The target is a DUF1844 domain-containing protein from an unclassified *Curtobacterium*, and the sequence shown may be one domain of it.

Target sequence: MTNITPAAAAARENARTNGGQFGEQQHAEASAGVVRPLPKPEDFHQDFADAVRDADRAANGDSNDDEHDALIDLNAAAEGYLEAHRRAGTLDLDSIVTGPNGQQQPSFHAALKRMVDRTEEVTGDDGSNDDEFDHLNNFKEVVRSHFDLPEDDED

The binder is a nanobody, a single antibody domain that reaches its target mainly through three loops, CDR1, CDR2 and CDR3.

Starting nanobody: EVQLQASGGGLVQAGGSLRLSCAASGSITLNGQTAWYRQSPGKERELVAKSLEFYPVYADSVKGRFTISNDAAKNTVDLQMNSLKPEDTAVYYCNAVYTRYGGGGHRLYDVWGQGTQVTVSS

Computed backbone of the complex, before any changes:
């Protein structure tokens, strides 16, 4: 069973079951009459921090499964974060941000969406472990840089 | 063997522009994670710009004035520096991160170029 963060799972995979275990954390609480707020963008910061740490550890190891799992967790955090921005009306997939001196760069949301799209490509039937590793290491650095997350496992 | 060569430094007046270029030799294509750092005398090396895939990052002191870009035809990563200030005087170094495959796993490696001097006169 792929470990995804609870925040990442809430917006996209609430219809899925976890391999016959039940286990359906969000569903079971909703059935008991408890309504939980959908995640806000800021609720994903810890998910990103955890996923980047796991990606750093996978990059220093030699396990294709650990690399794959780290990529899936990072991607799930990114998808949940983008969906939370969509719900909040703050999603910006199109912008080139123009600074005071006219310098242009893609928005973080645009960069993150491209990373999510690339995850689908590299994890598809024709993807390779080498492609996943290269993508994981680019993806984690985009996220680390935006949120100013610490490097792990360099201790 | 992968080597990086930085070029394009020189002497320029305040307000001027320079374009630095970082070329890879060997079997690596410069894409993904390439960066420019700088070091002034008596100070620690600092990040200037990082060319992350789809999301370049800049130090606050250069944001809006410097632009990092890839030139796939030349296999270079360039740093366009505009509106230069005396504070930008430093030795500039390029860095790239690449993957080496083999041995039953993956390894990340980084490589540094020799520095190129940028001097901005008042």
């Amino acid at each position: 069973m792929t470990n995804i963060t609870p925040a990442a799972a809430a917006a996209r995979e609430n219809a899925r079951t976890n391999g016959g275990q039940f286990g359906e954390q969000q569903h079971a609480e909703a059935s008991a009459g408890v309504v939980r707020p959908l995640p806000k963008p800021e609720d994903f910061h810890q998910d990103f921090a955890d996923a980047v740490r796991d990606a750093d550890r996978a990059a220093n190891g030699d396990s294709n499964d650990d690399e794959h799992d780290a990529l899936i967790d990072l991607n799930a955090a990114a998808e949940g974060y983008l969906e939370a921005h969509r719900r909040a009306g703050t999603l910006d997939l199109d912008s080139i941000v123009t600074g005071p001196n006219g310098q242009q760069q893609p928005s973080f949301h645009a960069a993150l969406k491209r990373m999510v799209d690339r995850t689908e490509e590299v994890t598809g039937d024709d993807g390779s472990n080498d492609d996943e590793f290269d993508h994981l290491n680019n993806f984690k650095e985009v996220v680390r840089s935006h949120f100013d997350l610490p490097e792990d496992d360099e201790d | 063997e992968v080597q990086l060569q930085a070029s394009g430094g020189g002497l320029v007046q305040a307000g001027g522009s320079l374009r630095l270029s970082c070329a890879a030799s060997g079997s690596i294509t410069l894409n993904g994670q390439t960066a420019w750092y700088r070091q002034s005398p008596g100070k620690e090396r600092e990040l200037v710009a990082k060319s992350l895939e789809f999301y370049p990052v800049y130090a606050d002191s250069v944001k809006g004035r410097f632009t990092i870009s890839n030139d796939a035809a030349k296999n270079t990563v360039d740093l366009q520096m505009n509106s230069l200030k005396p504070e930008d005087t430093a030795v500039y170094y390029c860095n790239a991160v690449y993957t080496r495959y083999g041995g039953g796993g993956h390894r990340l490696y980084d490589v540094w170029g020799q520095g190129t001097q940028v001097t901005v006169s008042s």

Binder residues are numbered sequentially along this chain, not by an antibody scheme. The structures and the outcomes below are all computed by a model; nothing here is measured.

In the starting pose, CDR2 does much of the greasy work. The binder's Leu52 rests against the target's Glu141 and Val142, Phe54 covers Ala111, Arg114 and Met115, and Tyr55 sits over Ser107, Phe108, Ala111 and Val142 while hydrogen-bonding to His146. CDR3 works on a more acidic patch: Thr99 and Tyr101 hydrogen-bond to Asp134, His106 bonds to Glu67 and Asp130, and Leu108 packs against Phe133 and Asn137. From CDR1, Gln33 bonds to the backbone of Asn137. Each round edits the best design so far, called the parent.

Round 1: what happens when the neighboring CDR2 aromatics trade places, with tyrosine in place of Phe54 and phenylalanine in place of Tyr55? In the parent, Phe54 lies on Ala111, Arg114 and Met115, while Tyr55 combines packing with its bond to His146.

Result: the pair is predicted to impair binding, and the parent stays. The model finds no placement it trusts, so new contacts can't be read. One likely factor is that phenylalanine has no hydroxyl with which to replace Tyr55's hydrogen bond.

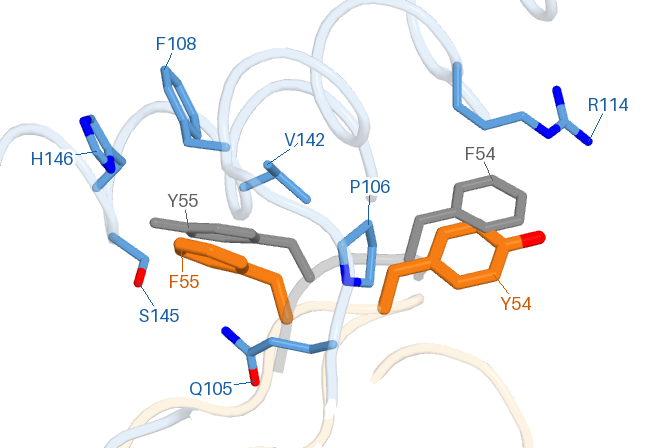
Tyrosine in place of Phe54 and phenylalanine in place of Tyr55, with the old side chains gray, the new ones orange and target residues including Phe108, Arg114 and His146 blue. The close-ups each come from a single predicted structure, whose polar contacts are dashed; the text follows the consensus of the predictions, so the two can differ.

Round 2: can the same two positions work without aromatic rings, using glutamine in place of Phe54 and methionine in place of Tyr55? The parent's contacts here are those of round 1.

Result: the modelled interface deteriorates sharply, and the parent is kept. Again no reliable pose emerges. Both rings vanish together, which probably costs aromatic packing, but the pair can't show which loss matters more.

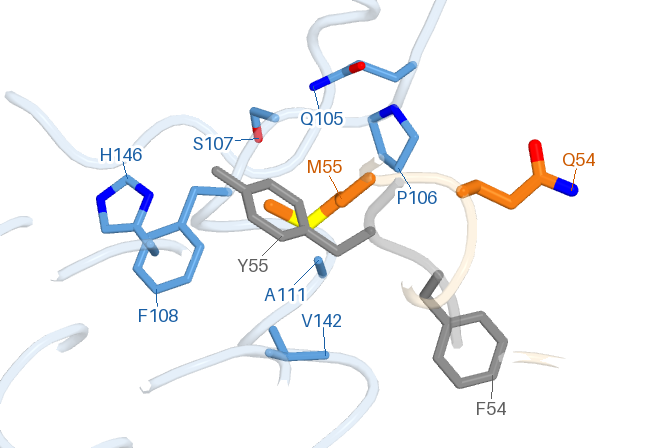
Glutamine in place of Phe54 and methionine in place of Tyr55, near target residues Phe108, Ala111, Val142 and His146.

Round 3: how does CDR2 respond to alanine in place of Leu52 together with tyrosine in place of Phe54? Leu52 packs on Glu141 and Val142, and Phe54 on Ala111, Arg114 and Met115.

Result: predicted affinity falls a long way, so the parent stands. The model is unsure of the pose. Alanine is much smaller than leucine and probably fills less of the space beside Val142, though the tyrosine may contribute too.

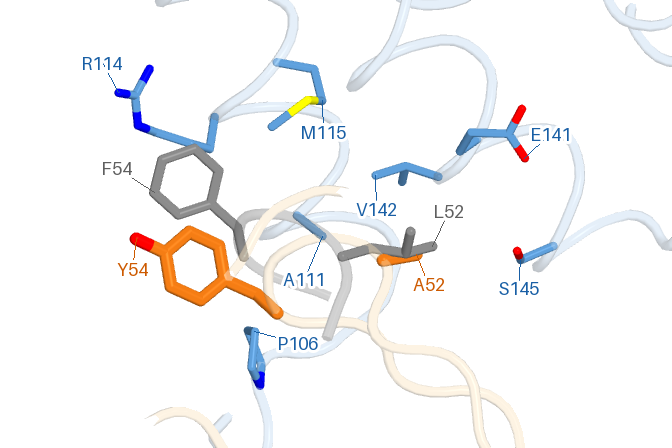
Alanine in place of Leu52 and tyrosine in place of Phe54, near target residues Ala111, Arg114, Met115, Glu141 and Val142.

Round 4: does the shape of the greasy side chain matter if leucine becomes its isomer, with isoleucine in place of Leu52? The old residue touches Glu141 and Val142.

Result: this single edit is predicted to improve binding, and it becomes the new parent. Ile52 keeps both contacts and adds Asn138, while the binder's Val57 now reaches Ser145. Phe54 loses touch with Arg114 and Met115. Isoleucine branches closer to the backbone, which may suit this spot better.

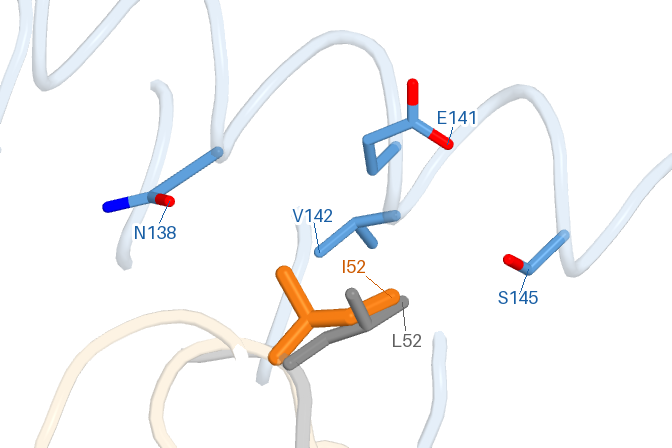
Isoleucine in place of Leu52, near target residues Asn138, Glu141, Val142 and Ser145.

Round 5: what do serine in place of Pro56, in CDR2, and asparagine in place of His106, in CDR3, do together? Pro56 packs on Gln105. His106 hydrogen-bonds to Glu67 and Asp130 and also packs on Asp130 and Phe133.

Result: the modelled interaction gets stronger, and both edits carry forward. The pose shifts. Ser56 bonds to Gln105 through its own backbone, something proline's backbone, lacking an N-H, is less equipped to do. Asn106 holds no steady contact, yet Phe54 again covers Ala111, Arg114 and Met115. The edits' separate shares are unknown.

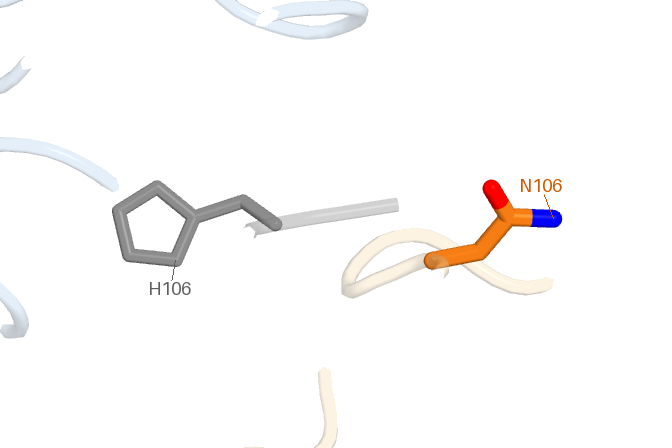
Asparagine in place of His106, with the old binder laid onto the new pose and no target residue close enough to be drawn.

Round 6: can CDR1 take a negative charge, with aspartate in place of Gln33? In the parent, Gln33 hydrogen-bonds to the backbone of Asn137 and to Asn138, and packs on Glu141.

Result: the edit is computed to be unfavorable, and the parent is retained. The pose changes and Asp33 has no lasting contact with the target. A likely reason is repulsion between the new acid and Glu141.

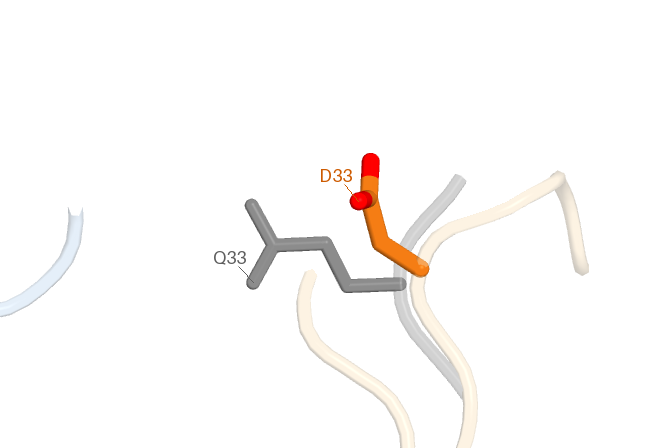
Aspartate in place of Gln33, with the old binder laid onto the new pose and no target residue close enough to be drawn.

Round 7: do smaller, more polar side chains serve, with serine in place of Ile52 and asparagine in place of Thr99? Ile52 packs on Asn138, Glu141 and Val142; Thr99 packs on Phe133 and hydrogen-bonds to Asp134.

Result: predicted affinity drops heavily, and neither edit is adopted. No dependable pose remains. Serine offers little greasy surface to Val142, a plausible part of the loss, but the edit at Thr99 isn't tested alone.

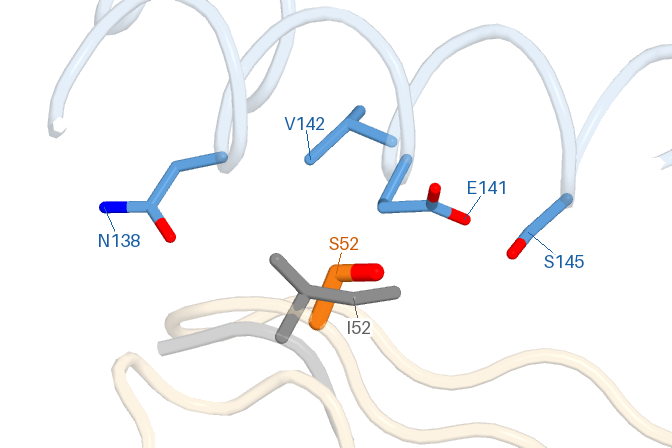
Serine in place of Ile52, near target residues Asn138, Glu141, Val142 and Ser145.

Round 8: with the other edits now in place, how does leucine in place of Ile52 behave? Ile52 touches Asn138, Glu141 and Val142.

Result: the modelled interface is much worse, and isoleucine stays. Leu52 still meets Glu141 and Val142 but not Asn138. Elsewhere, Phe54 loses Ala111, and Tyr101 loses Phe133 and its bond to the backbone of Asp130. The two side chains are equally greasy, so shape is the likelier issue, though these contacts only partly explain so large a drop.

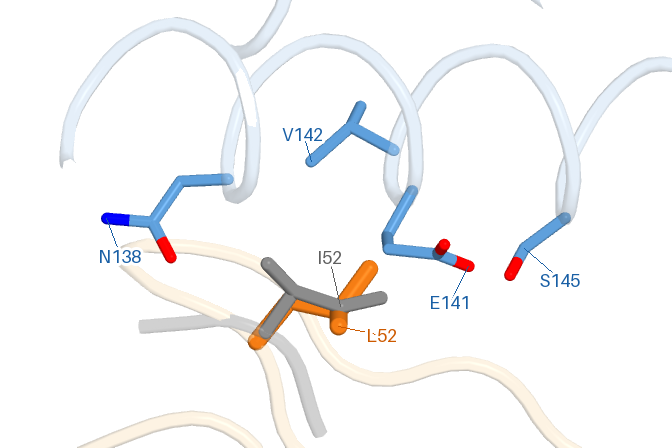
Leucine in place of Ile52, near target residues Asn138, Glu141, Val142 and Ser145.

Round 9: what does an acid do at the center of CDR2, with glutamate in place of Tyr55? The tyrosine packs on Phe108, Ala111 and Val142 and hydrogen-bonds to His146.

Result: this edit alone is predicted to impair binding severely, and the parent holds. The model can't place the variant with confidence. A charged chain is probably a poor substitute for an aromatic ring against such greasy neighbors.

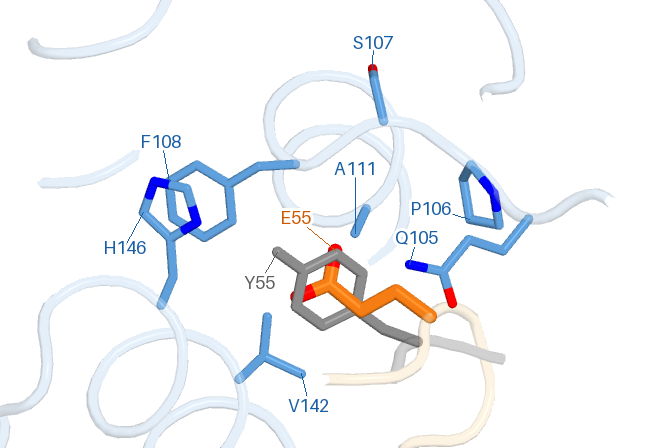
Glutamate in place of Tyr55, laid onto the earlier design's pose, near target residues Phe108, Ala111, Val142 and His146.

Round 10: can position 56 carry a long, positive side chain, with lysine in place of Ser56? The serine's backbone hydrogen-bonds to Gln105.

Result: predicted affinity is practically unchanged, so the parent stays. Lys56 only grazes Gln105, and Tyr55 and Tyr101 each lose some contact, including Tyr55's bond to His146. Nothing gained in the contacts explains why the prediction holds level.

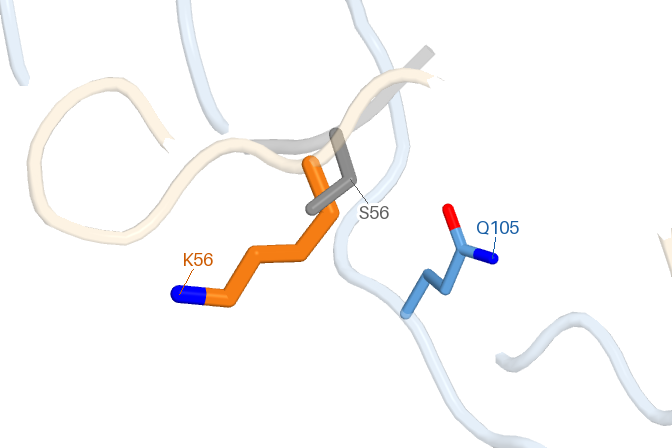
Lysine in place of Ser56, near target residue Gln105.

Round 11: what if CDR1 gains a greasy side chain, with isoleucine in place of Gly32? The glycine has no steady contact with the target.

Result: the edit is computed to be favorable and joins the parent. Ile32 packs on Asp134 and Asn137, and the binder's Lys50 now hydrogen-bonds to Ser145. Gln33 gives up its bonds to Asn137 and Asn138. The added side chain probably covers surface that glycine leaves bare.

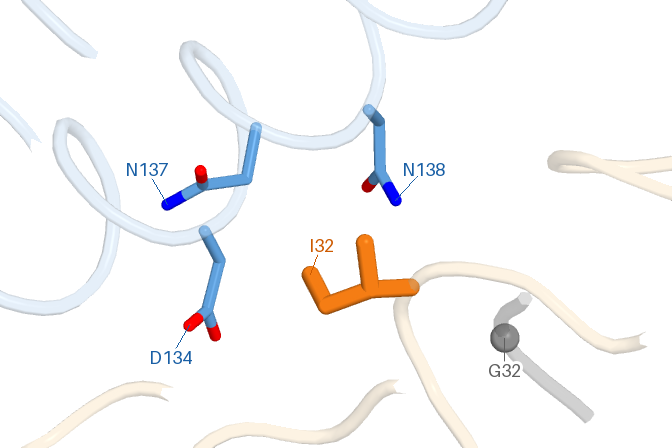
Isoleucine in place of Gly32, near target residues Asp134, Asn137 and Asn138.

Round 12: how much rests on the side chain at position 55, if glycine goes in place of Tyr55? The tyrosine still packs on Phe108, Ala111 and Val142 and bonds to His146.

Result: the modelled interaction becomes far weaker, and tyrosine remains. No trustworthy pose is found. Glycine has no side chain to supply either the packing or the hydrogen bond, which probably accounts for much of the loss.

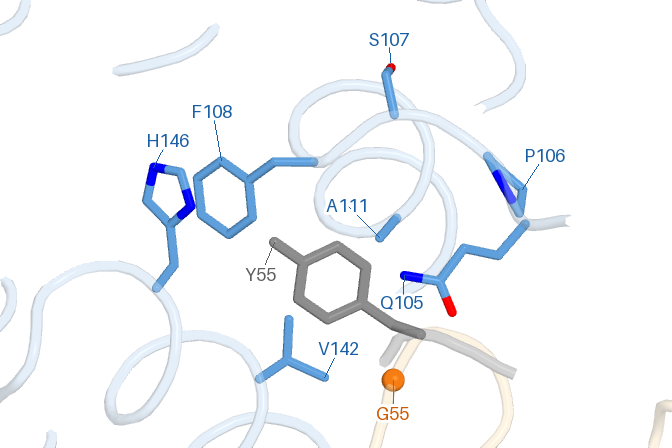
Glycine in place of Tyr55, near target residues Phe108, Ala111, Val142 and His146.

Round 13: what follows from alanine in place of Phe54 and lysine in place of Tyr58, both in CDR2? Phe54 now packs on Arg114, while Tyr58 makes only slight contact with Thr98.

Result: binding is predicted to suffer badly, and the parent is unchanged. Lys58 does form a salt bridge with Asp148 and a backbone hydrogen bond to Ser145, but the pose shifts: Ile32 loses Asp134 and Asn137, and Gln33 loses Glu141. The new charge pairing apparently doesn't repay those losses.

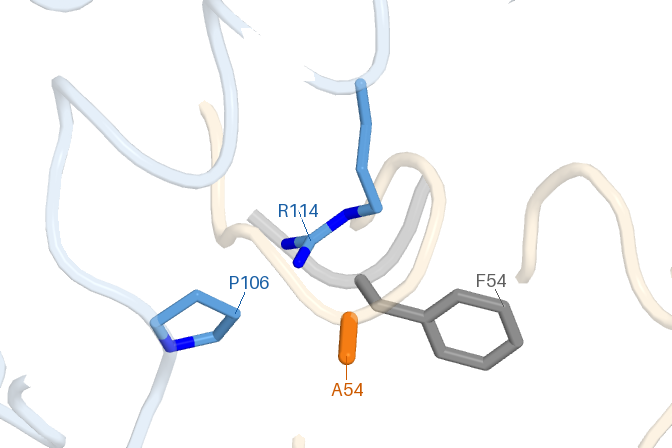
Alanine in place of Phe54, near target residues Pro106 and Arg114.

Round 14: can polar and charged groups replace two aromatics, with asparagine in place of Phe54 and lysine in place of Tyr101? Phe54 packs on Arg114. Tyr101 packs on Asp130, Phe133 and Asp134, and bonds to Asp134 and the backbone of Asp130.

Result: the prediction barely moves, and the parent is kept. Asn54 packs on Pro106 and hydrogen-bonds to Arg114, while Lys101 forms a salt bridge with Asp134. The binder's Arg107 loses its contacts with Gly61, Glu67 and Phe133. Opposite charges at Asp134 may help offset what is lost.

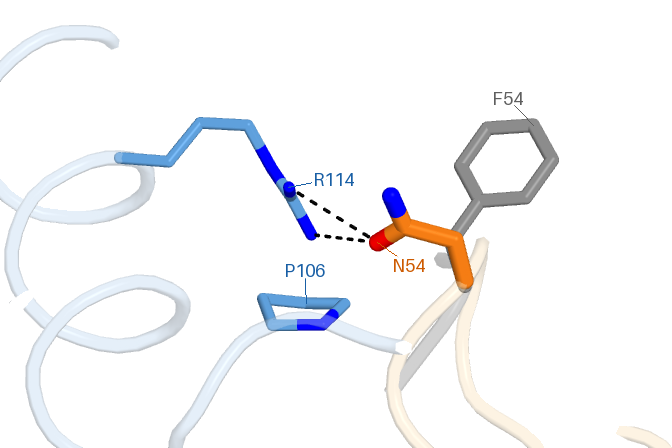
Asparagine in place of Phe54, near target residues Pro106 and Arg114.

Round 15: what do a larger aromatic and a new acid do together, with tryptophan in place of Tyr55 and aspartate in place of Tyr101? The parent's tyrosines make the contacts described in rounds 12 and 14.

Result: the modelled interface deteriorates, and neither edit is kept. Trp55 spreads over Pro106, Phe108, Ala111, Val142, Ser145 and His146, but Asp101 keeps no steady contact. An acid facing Asp130 and Asp134 is likely to be repelled, though the pair can't clear tryptophan of blame.

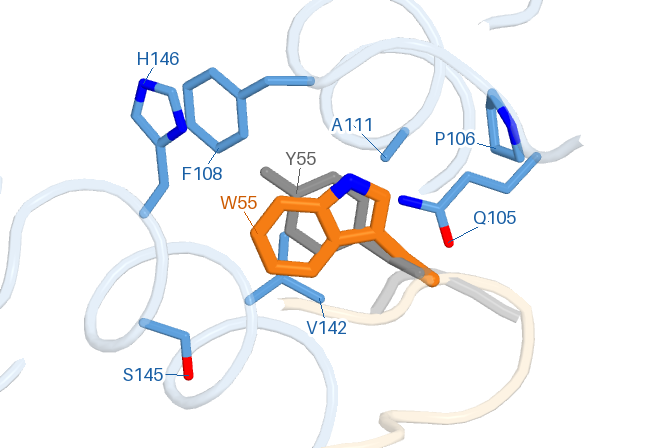
Tryptophan in place of Tyr55, near target residues Pro106, Phe108, Ala111, Val142, Ser145 and His146.

The best design is therefore the parent from round 11, carrying isoleucine at 32 and 52, serine at 56 and asparagine at 106. Its predicted binding is far better than the starting design's, and the model is confident in its pose.

Final nanobody: EVQLQASGGGLVQAGGSLRLSCAASGSITLNIQTAWYRQSPGKERELVAKSIEFYSVYADSVKGRFTISNDAAKNTVDLQMNSLKPEDTAVYYCNAVYTRYGGGGNRLYDVWGQGTQVTVSS

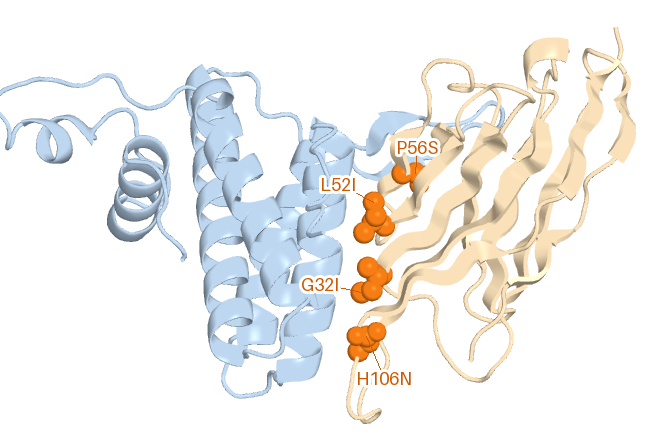
The whole final complex, with the target pale blue, the binder pale orange and the side chains that differ from the start shown as orange spheres.

What does this target want from a binder? The predictions favor a greasy CDR2 set against Phe108, Ala111 and Val142, with polar and basic groups around it. Position 55 matters most clearly: tyrosine combines aromatic packing with a bond to His146, and glutamate or glycine alone is predicted to be very costly. Position 52 favors isoleucine over leucine in both direct comparisons; alanine and serine also fare badly, though only in pairs. At position 32, a greasy side chain beside Asp134 and Asn137 is favored over glycine.

Other positions call for more caution. Phe54 packs usefully, but asparagine there, paired with lysine at 101, costs almost nothing, so an aromatic isn't clearly required. Position 56 tolerates serine or lysine, and the value of asparagine at 106 was never isolated. Near Glu67, Asp130, Asp134 and Glu141, the predictions favor neutral hydrogen-bonding or basic side chains, such as Tyr101 and Arg107. New acids are best avoided: aspartate at 33 is unfavorable by itself, and aspartate at 101 appears in a losing pair.